Designing a minibinder for a zinc-ribbon domain-containing protein from Eubacteriales

Target sequence: MATFDDVVDKAKDFAETAGKKAERVVEISRLKLQVSQINSDIRRAYEKLGSAVYNMKKANYEDADLISSVVEEIDGFVEERASTEAKLAALKNQVVCDTCGAKNPQEAVYCVKCGSRLMDAEG

Starting binder, 87 residues: QSEEERRRERREEERRRREREEFLEFVRHEIEFLERALADSRQRLDRLRNDGNDRFQYINVRDEIERLEDKLDFFEVLEEVIEIALQ

This is the structural model for those sequences.
Amino acid sequence: MATFDDVVDKAKDFAETAGKKAERVVEISRLKLQVSQINSDIRRAYEKLGSAVYNMKKANYEDADLISSVVEEIDGFVEERASTEAKLAALKNQVVCDTCGAKNPQEAVYCVKCGSRLMDAEG
Amino acid sequence: QSEEERRRERREEERRRREREEFLEFVRHEIEFLERALADSRQRLDRLRNDGNDRFQYINVRDEIERLEDKLDFFEVLEEVIEIALQ
Repeated sequence: MATFDDVVDKAKDFAETAGKKAERVVEISRLKLQVSQINSDIRRAYEKLGSAVYNMKKANYEDADLISSVVEEIDGFVEERASTEAKLAALKNQVVCDTCGAKNPQEAVYCVKCGSRLMDAEG
Repeated sequence: QSEEERRRERREEERRRREREEFLEFVRHEIEFLERALADSRQRLDRLRNDGNDRFQYINVRDEIERLEDKLDFFEVLEEVIEIALQ
């Protein structure tokens, strides 16, 4: 295992062996972790921006291109986070049928494809 | 046929099982590492809160704790999936 990407790839292999519900759970965990990592990247970019502005004020100079570059970096991370959160929300709102593997709305009682009863019947 | 083919298949199955068990041990080791890192970070957060000082550092440590918690959750899920696959 040389990198985290290698760990993720191996995790997906085990999840495929364990079934489609395991694949969904592993992917949800991976996306949650990815959001947390992007949040860290955003925080570091804000720190970079703040440091740049502080140094410019202390040295009495300006560099608008540097500020714009860091803002663009932050915009990129914010967009990546929004995309990742959308994927996560979509997965959390799905239930995978044990019988046919079809994706169903979270609140479904019966599979939309095959009609099998889904596990999360209300109690 | 043949008993040698069955023996080869059992050796292959044992090798794959051993490789899976080794990966499970790696995952468990990562969990232990992450649990210690999380404990250290939580202790640091408590110190920053008690000193009533650098809000910037406090927020950074809090965000790092969230990242470590999500990473720990990922490895704990992976541990469970591997254990199911080894049954």

The site is a largely helical surface of the target, with nonpolar residues such as F4, V7, F14, V25 and V26 and a more polar stretch including K32, S36, Q37, R43 and E47. The binder meets it with two helices. All structures and binding effects here are computed, and none has been measured. Each round makes one or more swaps in the parent, the best design so far, and is judged against it.

Round 1. What does F26L + E64Q, one swap in each binder helix, do? Prediction: The variant scores below the parent. Binder F26 lies against target M1 and V7 in the parent, while E64 has no lasting contact. The variant cannot be placed reliably on the target, so its contacts are unknown. Losing the aromatic ring is a plausible cause, but the pair does not separate the two swaps.

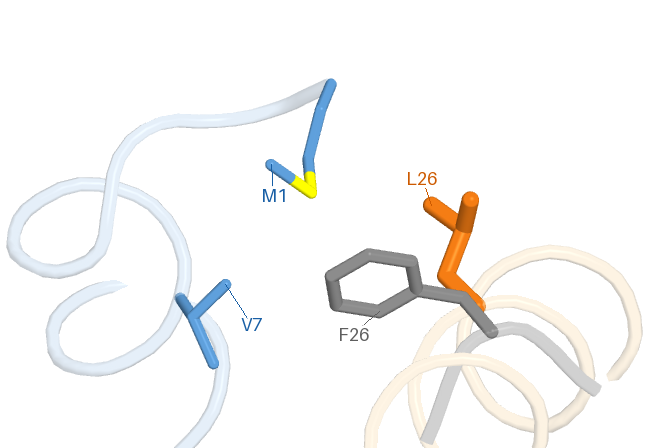
F26L beside target M1 and V7, with the old side chain in gray, the new one in orange and target residues in blue. Dashes in these pictures mark polar contacts in a single prediction; the discussion ignores those that don't recur across predictions.

Round 2. How does R20I + R67I, replacing an arginine in each helix, fare? Prediction: It is a better predicted binder and becomes the parent. Binder I20 rests on target F14, as R20 did, and I67 adds target S36 to the arginine's contact with Q37. Elsewhere, binder E66 gains a salt bridge to target R43, N60 loses its hydrogen bonds to R43 and E47, and D70 leaves K32. Compact nonpolar side chains may suit these spots better than long charged ones, though neither swap can be credited alone.

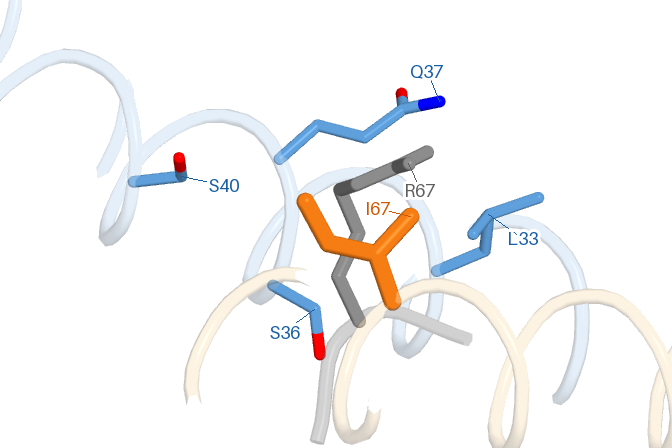
R67I with target L33, S36, Q37 and S40.

Round 3. What follows from two tyrosines in helix 2, N60Y + I82Y? Prediction: The pair is inferior by the score. Unlike N60 in this parent, binder Y60 touches target E47 and hydrogen bonds to it. Y82 keeps the contact with target F14 and bonds to the backbone of K10. Binder D73 also bonds to target S29, and L78 reaches V26. However, binder E66 loses its salt bridge and binder R62 comes near target R43, a like charge. These electrostatic changes may outweigh the gains.

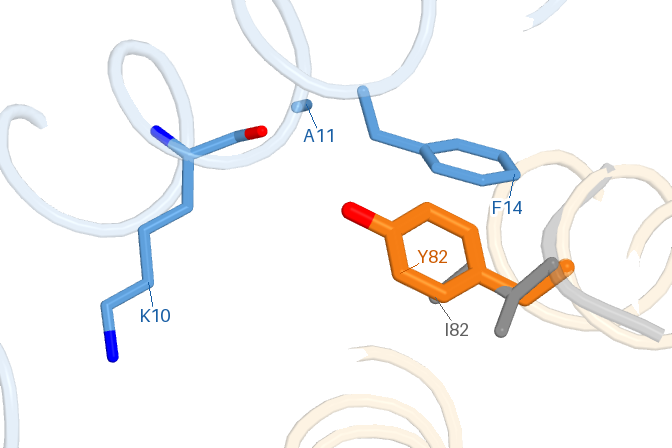
I82Y with target K10, A11 and F14.

Round 4. How does I67M in helix 2 compare? Prediction: It is expected to reduce affinity. Binder I67 touches target S36 and Q37, whereas M67 keeps only S36. Binder F74 picks up target L33, but F75 loses F4. Flexible methionine probably fills this spot less snugly than branched isoleucine.

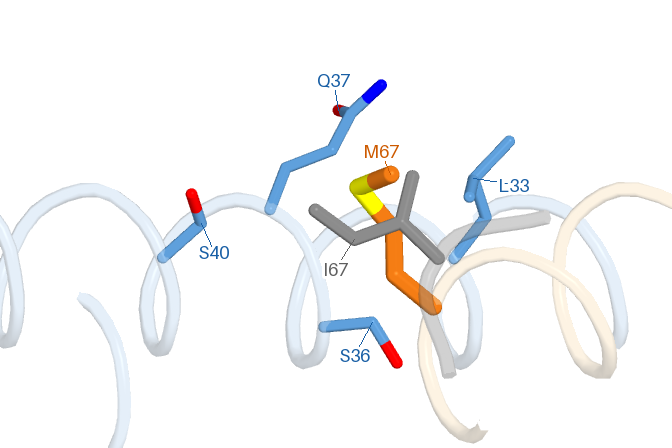
I67M with target L33, S36, Q37 and S40.

Round 5. What is the effect of a positive charge in helix 2, N60K? Prediction: The variant scores about level with the parent, which stays. Binder K60 forms a salt bridge with target E47, where N60 had no stable partner. Meanwhile, binder E66 loses its bridge to target R43 and F75 loses F4, so the gain and losses may cancel.

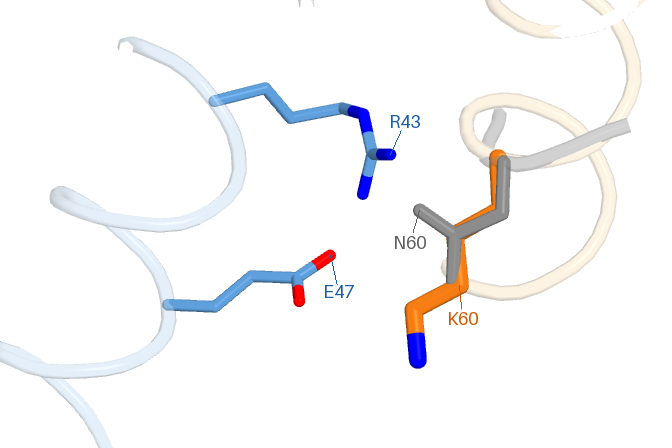
N60K with target R43 and E47.

Round 6. What happens when I67A shortens a helix 2 side chain? Prediction: The variant scores far below the parent, and no dependable bound structure emerges. Alanine favors helices, but its lone methyl group probably cannot replace binder I67 against target S36 and Q37.

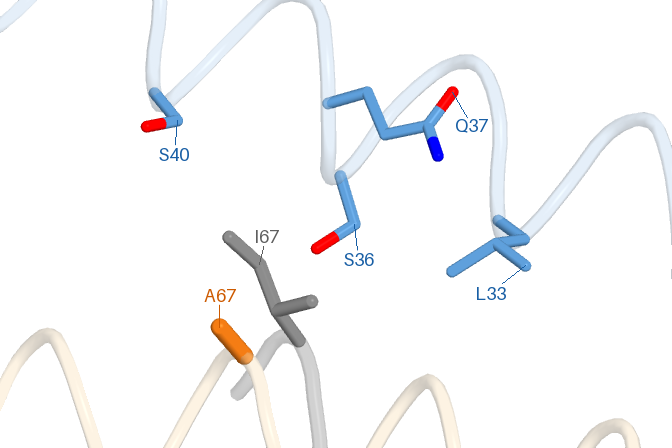
I67A with target L33, S36, Q37 and S40.

Round 7. What does V77P do in helix 2? Prediction: It makes a much poorer predicted binder. Binder V77 sits against target V25 and V26, a match of small nonpolar groups, while the proline variant's placement is uncertain. Proline lacks a backbone amide hydrogen and may distort the helix that carries most of the interface.

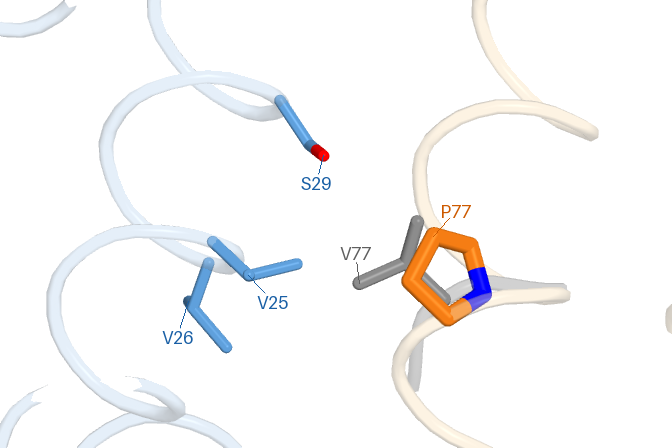
V77P with target V25, V26 and S29.

Round 8. How does F26M + I67E, changing both helices, perform? Prediction: The pair is expected to reduce affinity sharply. Binder M26 only grazes target V7, where F26 covered M1 and V7. E67 merely brushes target S36 and S40, giving up isoleucine's fit against S36 and Q37. The binder's E66 salt bridge goes too, as do the contacts of K71 and F75 with target F4. Both swaps thin the interface, and their shares of the loss are unknown.

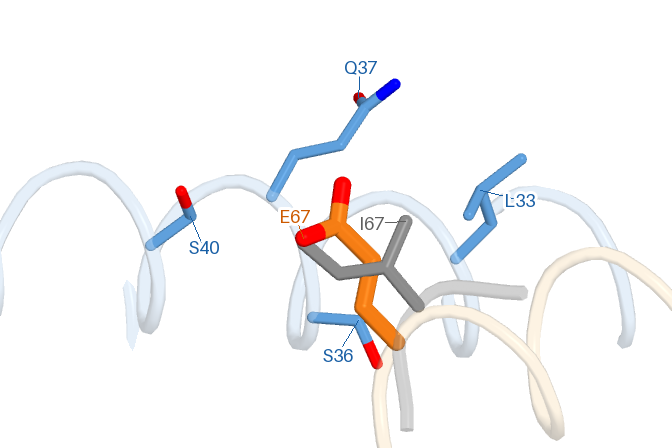
I67E with target L33, S36, Q37 and S40.

Round 9. What comes of I82L, an exchange of isomers late in helix 2? Prediction: It is superior by the score and is carried forward. Binder residue 82 touches target F14 both before and after, and binder F23 now also reaches target V7. Leucine's branch lies farther from the backbone and suits a helix better, which may help it settle against the ring.

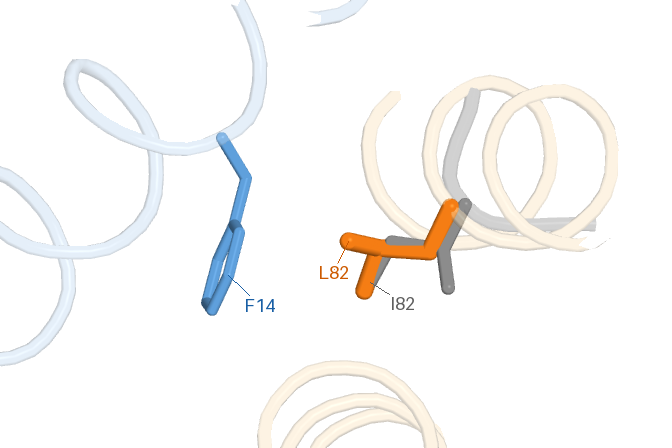
I82L with target F14.

Round 10. What does trimming one carbon with I20V do in helix 1? Prediction: The score is essentially unchanged, and I20 is retained. Binder V20 leans on target F14 just as isoleucine does, suggesting that either branched side chain is enough here.

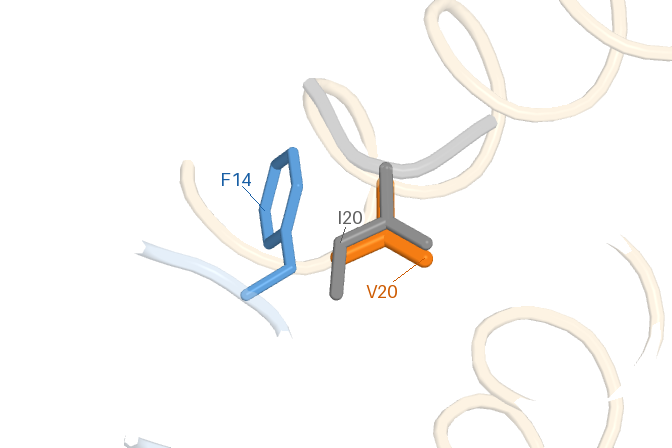
I20V with target F14.

Round 11. How does F26I in helix 1 fare? Prediction: The variant is a poorer predicted binder. Binder I26 makes no persistent target contact, whereas F26 reaches M1 and V7. Binder F23 also loses target M1, although D73 gains a hydrogen bond to S29. This single swap suggests that the position needs the ring's reach, consistent with the paired leucine and methionine results.

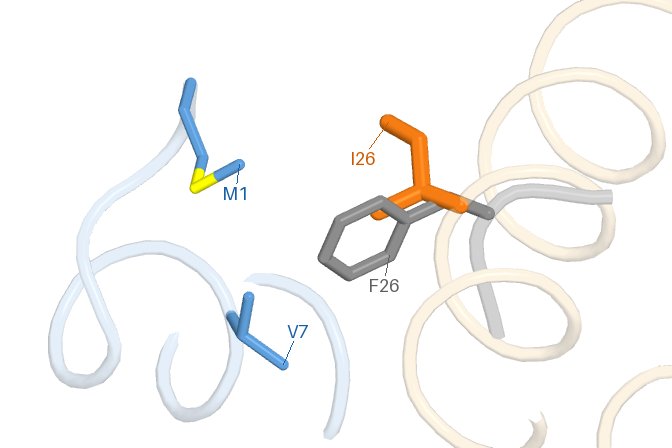
F26I with target M1 and V7.

Round 12. What happens when D70N removes a negative charge from helix 2? Prediction: The swap is expected to enhance affinity, and the variant becomes the parent. Binder N70 keeps aspartate's contact with target L33 and its hydrogen bond to S36, and adds contact with K32. Binder E66 now touches target S36 as well. A neutral amide may be easier to bury beside a leucine while still supplying the bond.

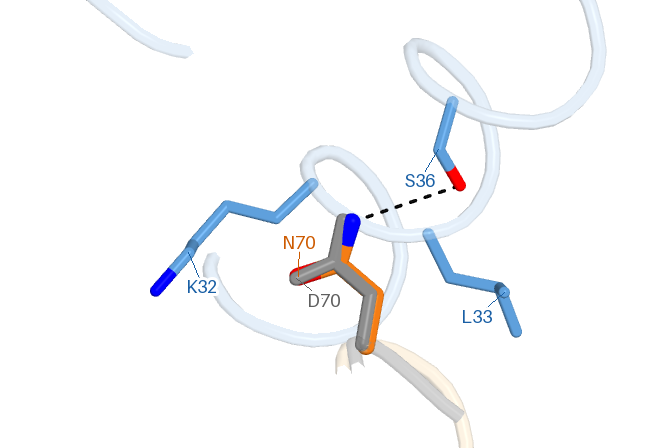
D70N with target K32, L33 and S36.

Round 13. Where does F74V, in helix 2, leave the design? Prediction: It is far inferior by the score. Binder F74 spans target F4, S29 and R30, and with valine the complex has no trustworthy arrangement. The smaller side chain probably leaves a gap in the middle of the interface.

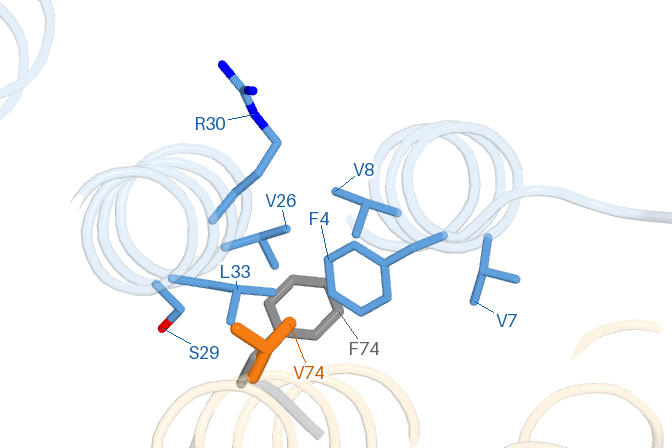
F74V with target F4, V7, V8, V26, S29, R30 and L33.

Round 14. What does a large ring in helix 2, V77W, bring? Prediction: The variant scores far below the parent and cannot be positioned with confidence. Tryptophan may be too bulky for the place binder V77 occupies against target V25 and V26. Taken with proline, this suggests a closely fitted spot that tolerates little change in shape.

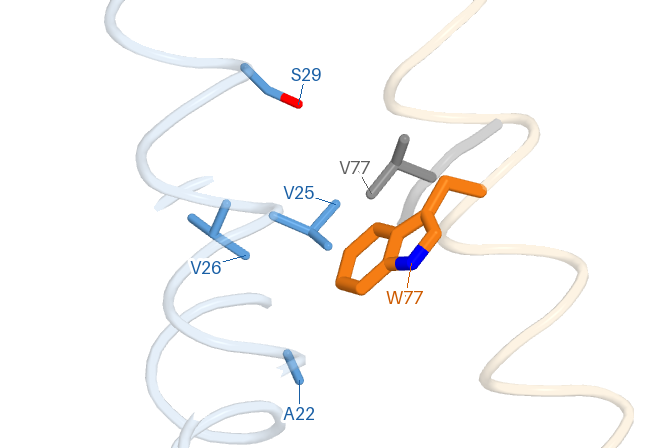
V77W with target A22, V25, V26 and S29.

Round 15. How does L82F in helix 2 compare? Prediction: It is expected to reduce affinity. Binder F82 spreads over target V7, K10, A11 and F14, where leucine touches only F14. Binder F74 gains target V8, while K71 loses F4. The broader contact does not explain the outcome, though the ring may crowd its neighbors.

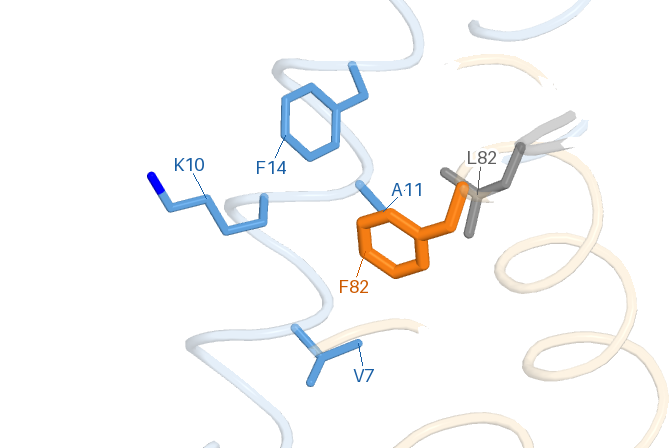
L82F with target V7, K10, A11 and F14.

Round 16. What does A85L do near the binder's C terminus? Prediction: It scores above the parent and is kept. Binder A85 has no consistent contact, but L85 reaches target F14, T17 and A18. The longer side chain probably extends the nonpolar interface by covering surface that alanine leaves open.

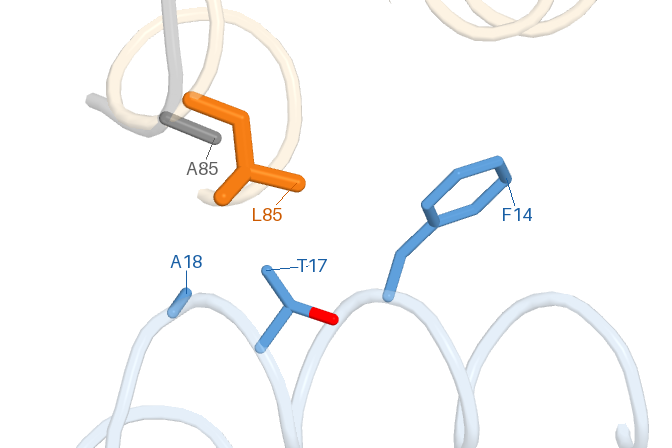
A85L with target F14, T17 and A18.

Round 17. What is the result of F23Y + L82K, one swap in each helix? Prediction: The variant is a much poorer predicted binder. Binder Y23 keeps target K10 and F14 but loses phenylalanine's contacts with M1 and V7. K82 still touches target F14, and binder L78 gains V26. A hydroxyl and a positive charge may both be costly on this largely nonpolar patch, but neither is tested alone.

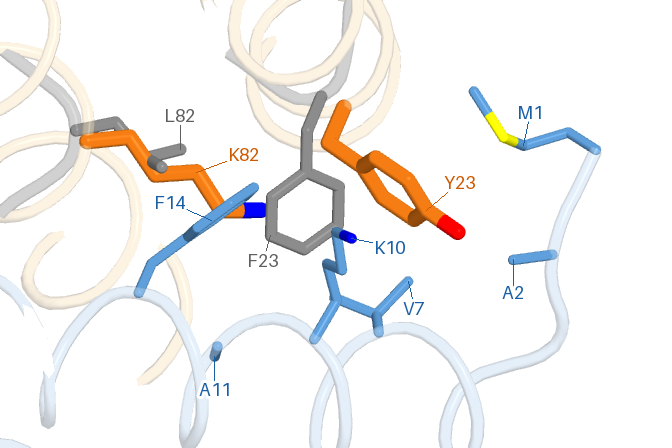
F23Y + L82K with target M1, A2, V7, K10, A11 and F14.

The best design overall comes from round 16 and carries R20I + R67I + D70N + I82L + A85L. It scores far above the starting binder, and its interface is modelled with confidence.

Final binder: QSEEERRRERREEERRRREIEEFLEFVRHEIEFLERALADSRQRLDRLRNDGNDRFQYINVRDEIEILENKLDFFEVLEEVLEILLQ

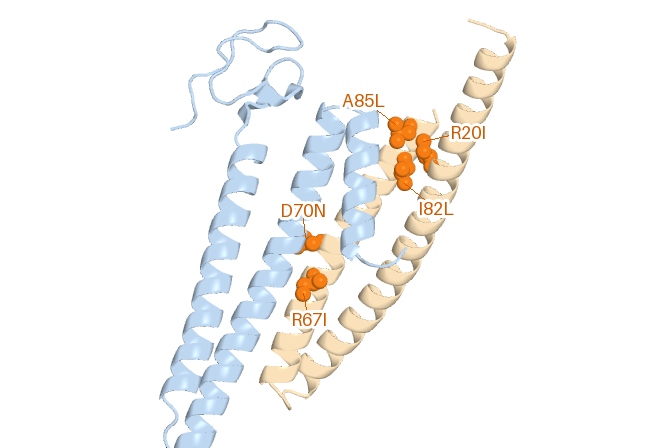
The whole final complex, with the target in pale blue, the binder in pale orange and side chains that differ from the start as orange spheres.

The predictions favor nonpolar side chains sized to each part of this target. Binder F23, F26, F74 and F75 cover the region around target M1, F4 and V7, with single swaps supporting the rings at 26 and 74. Target F14 is best met by leucines at binder positions 82 and 85, with isoleucine or valine at 20. Target V25 and V26 suit a small valine at 77. On the polar stretch, the favored residues are isoleucine at 67, against target S36 and Q37, and neutral asparagine at 70, hydrogen bonding to S36 and the backbone of K32. Binder D63 keeps its salt bridge to target R43, though no round tests it.

The predictions argue against shrinking binder residues 26, 67 or 74, and against methionine at 67, proline or tryptophan at 77, and phenylalanine at 82. Glutamate at 67, tyrosine at 23, 60 or 82, and lysine at 82 are suspect, but appear only in pairs. An added salt bridge or a wider contact does not by itself improve predicted binding, especially when other contacts are lost along with it.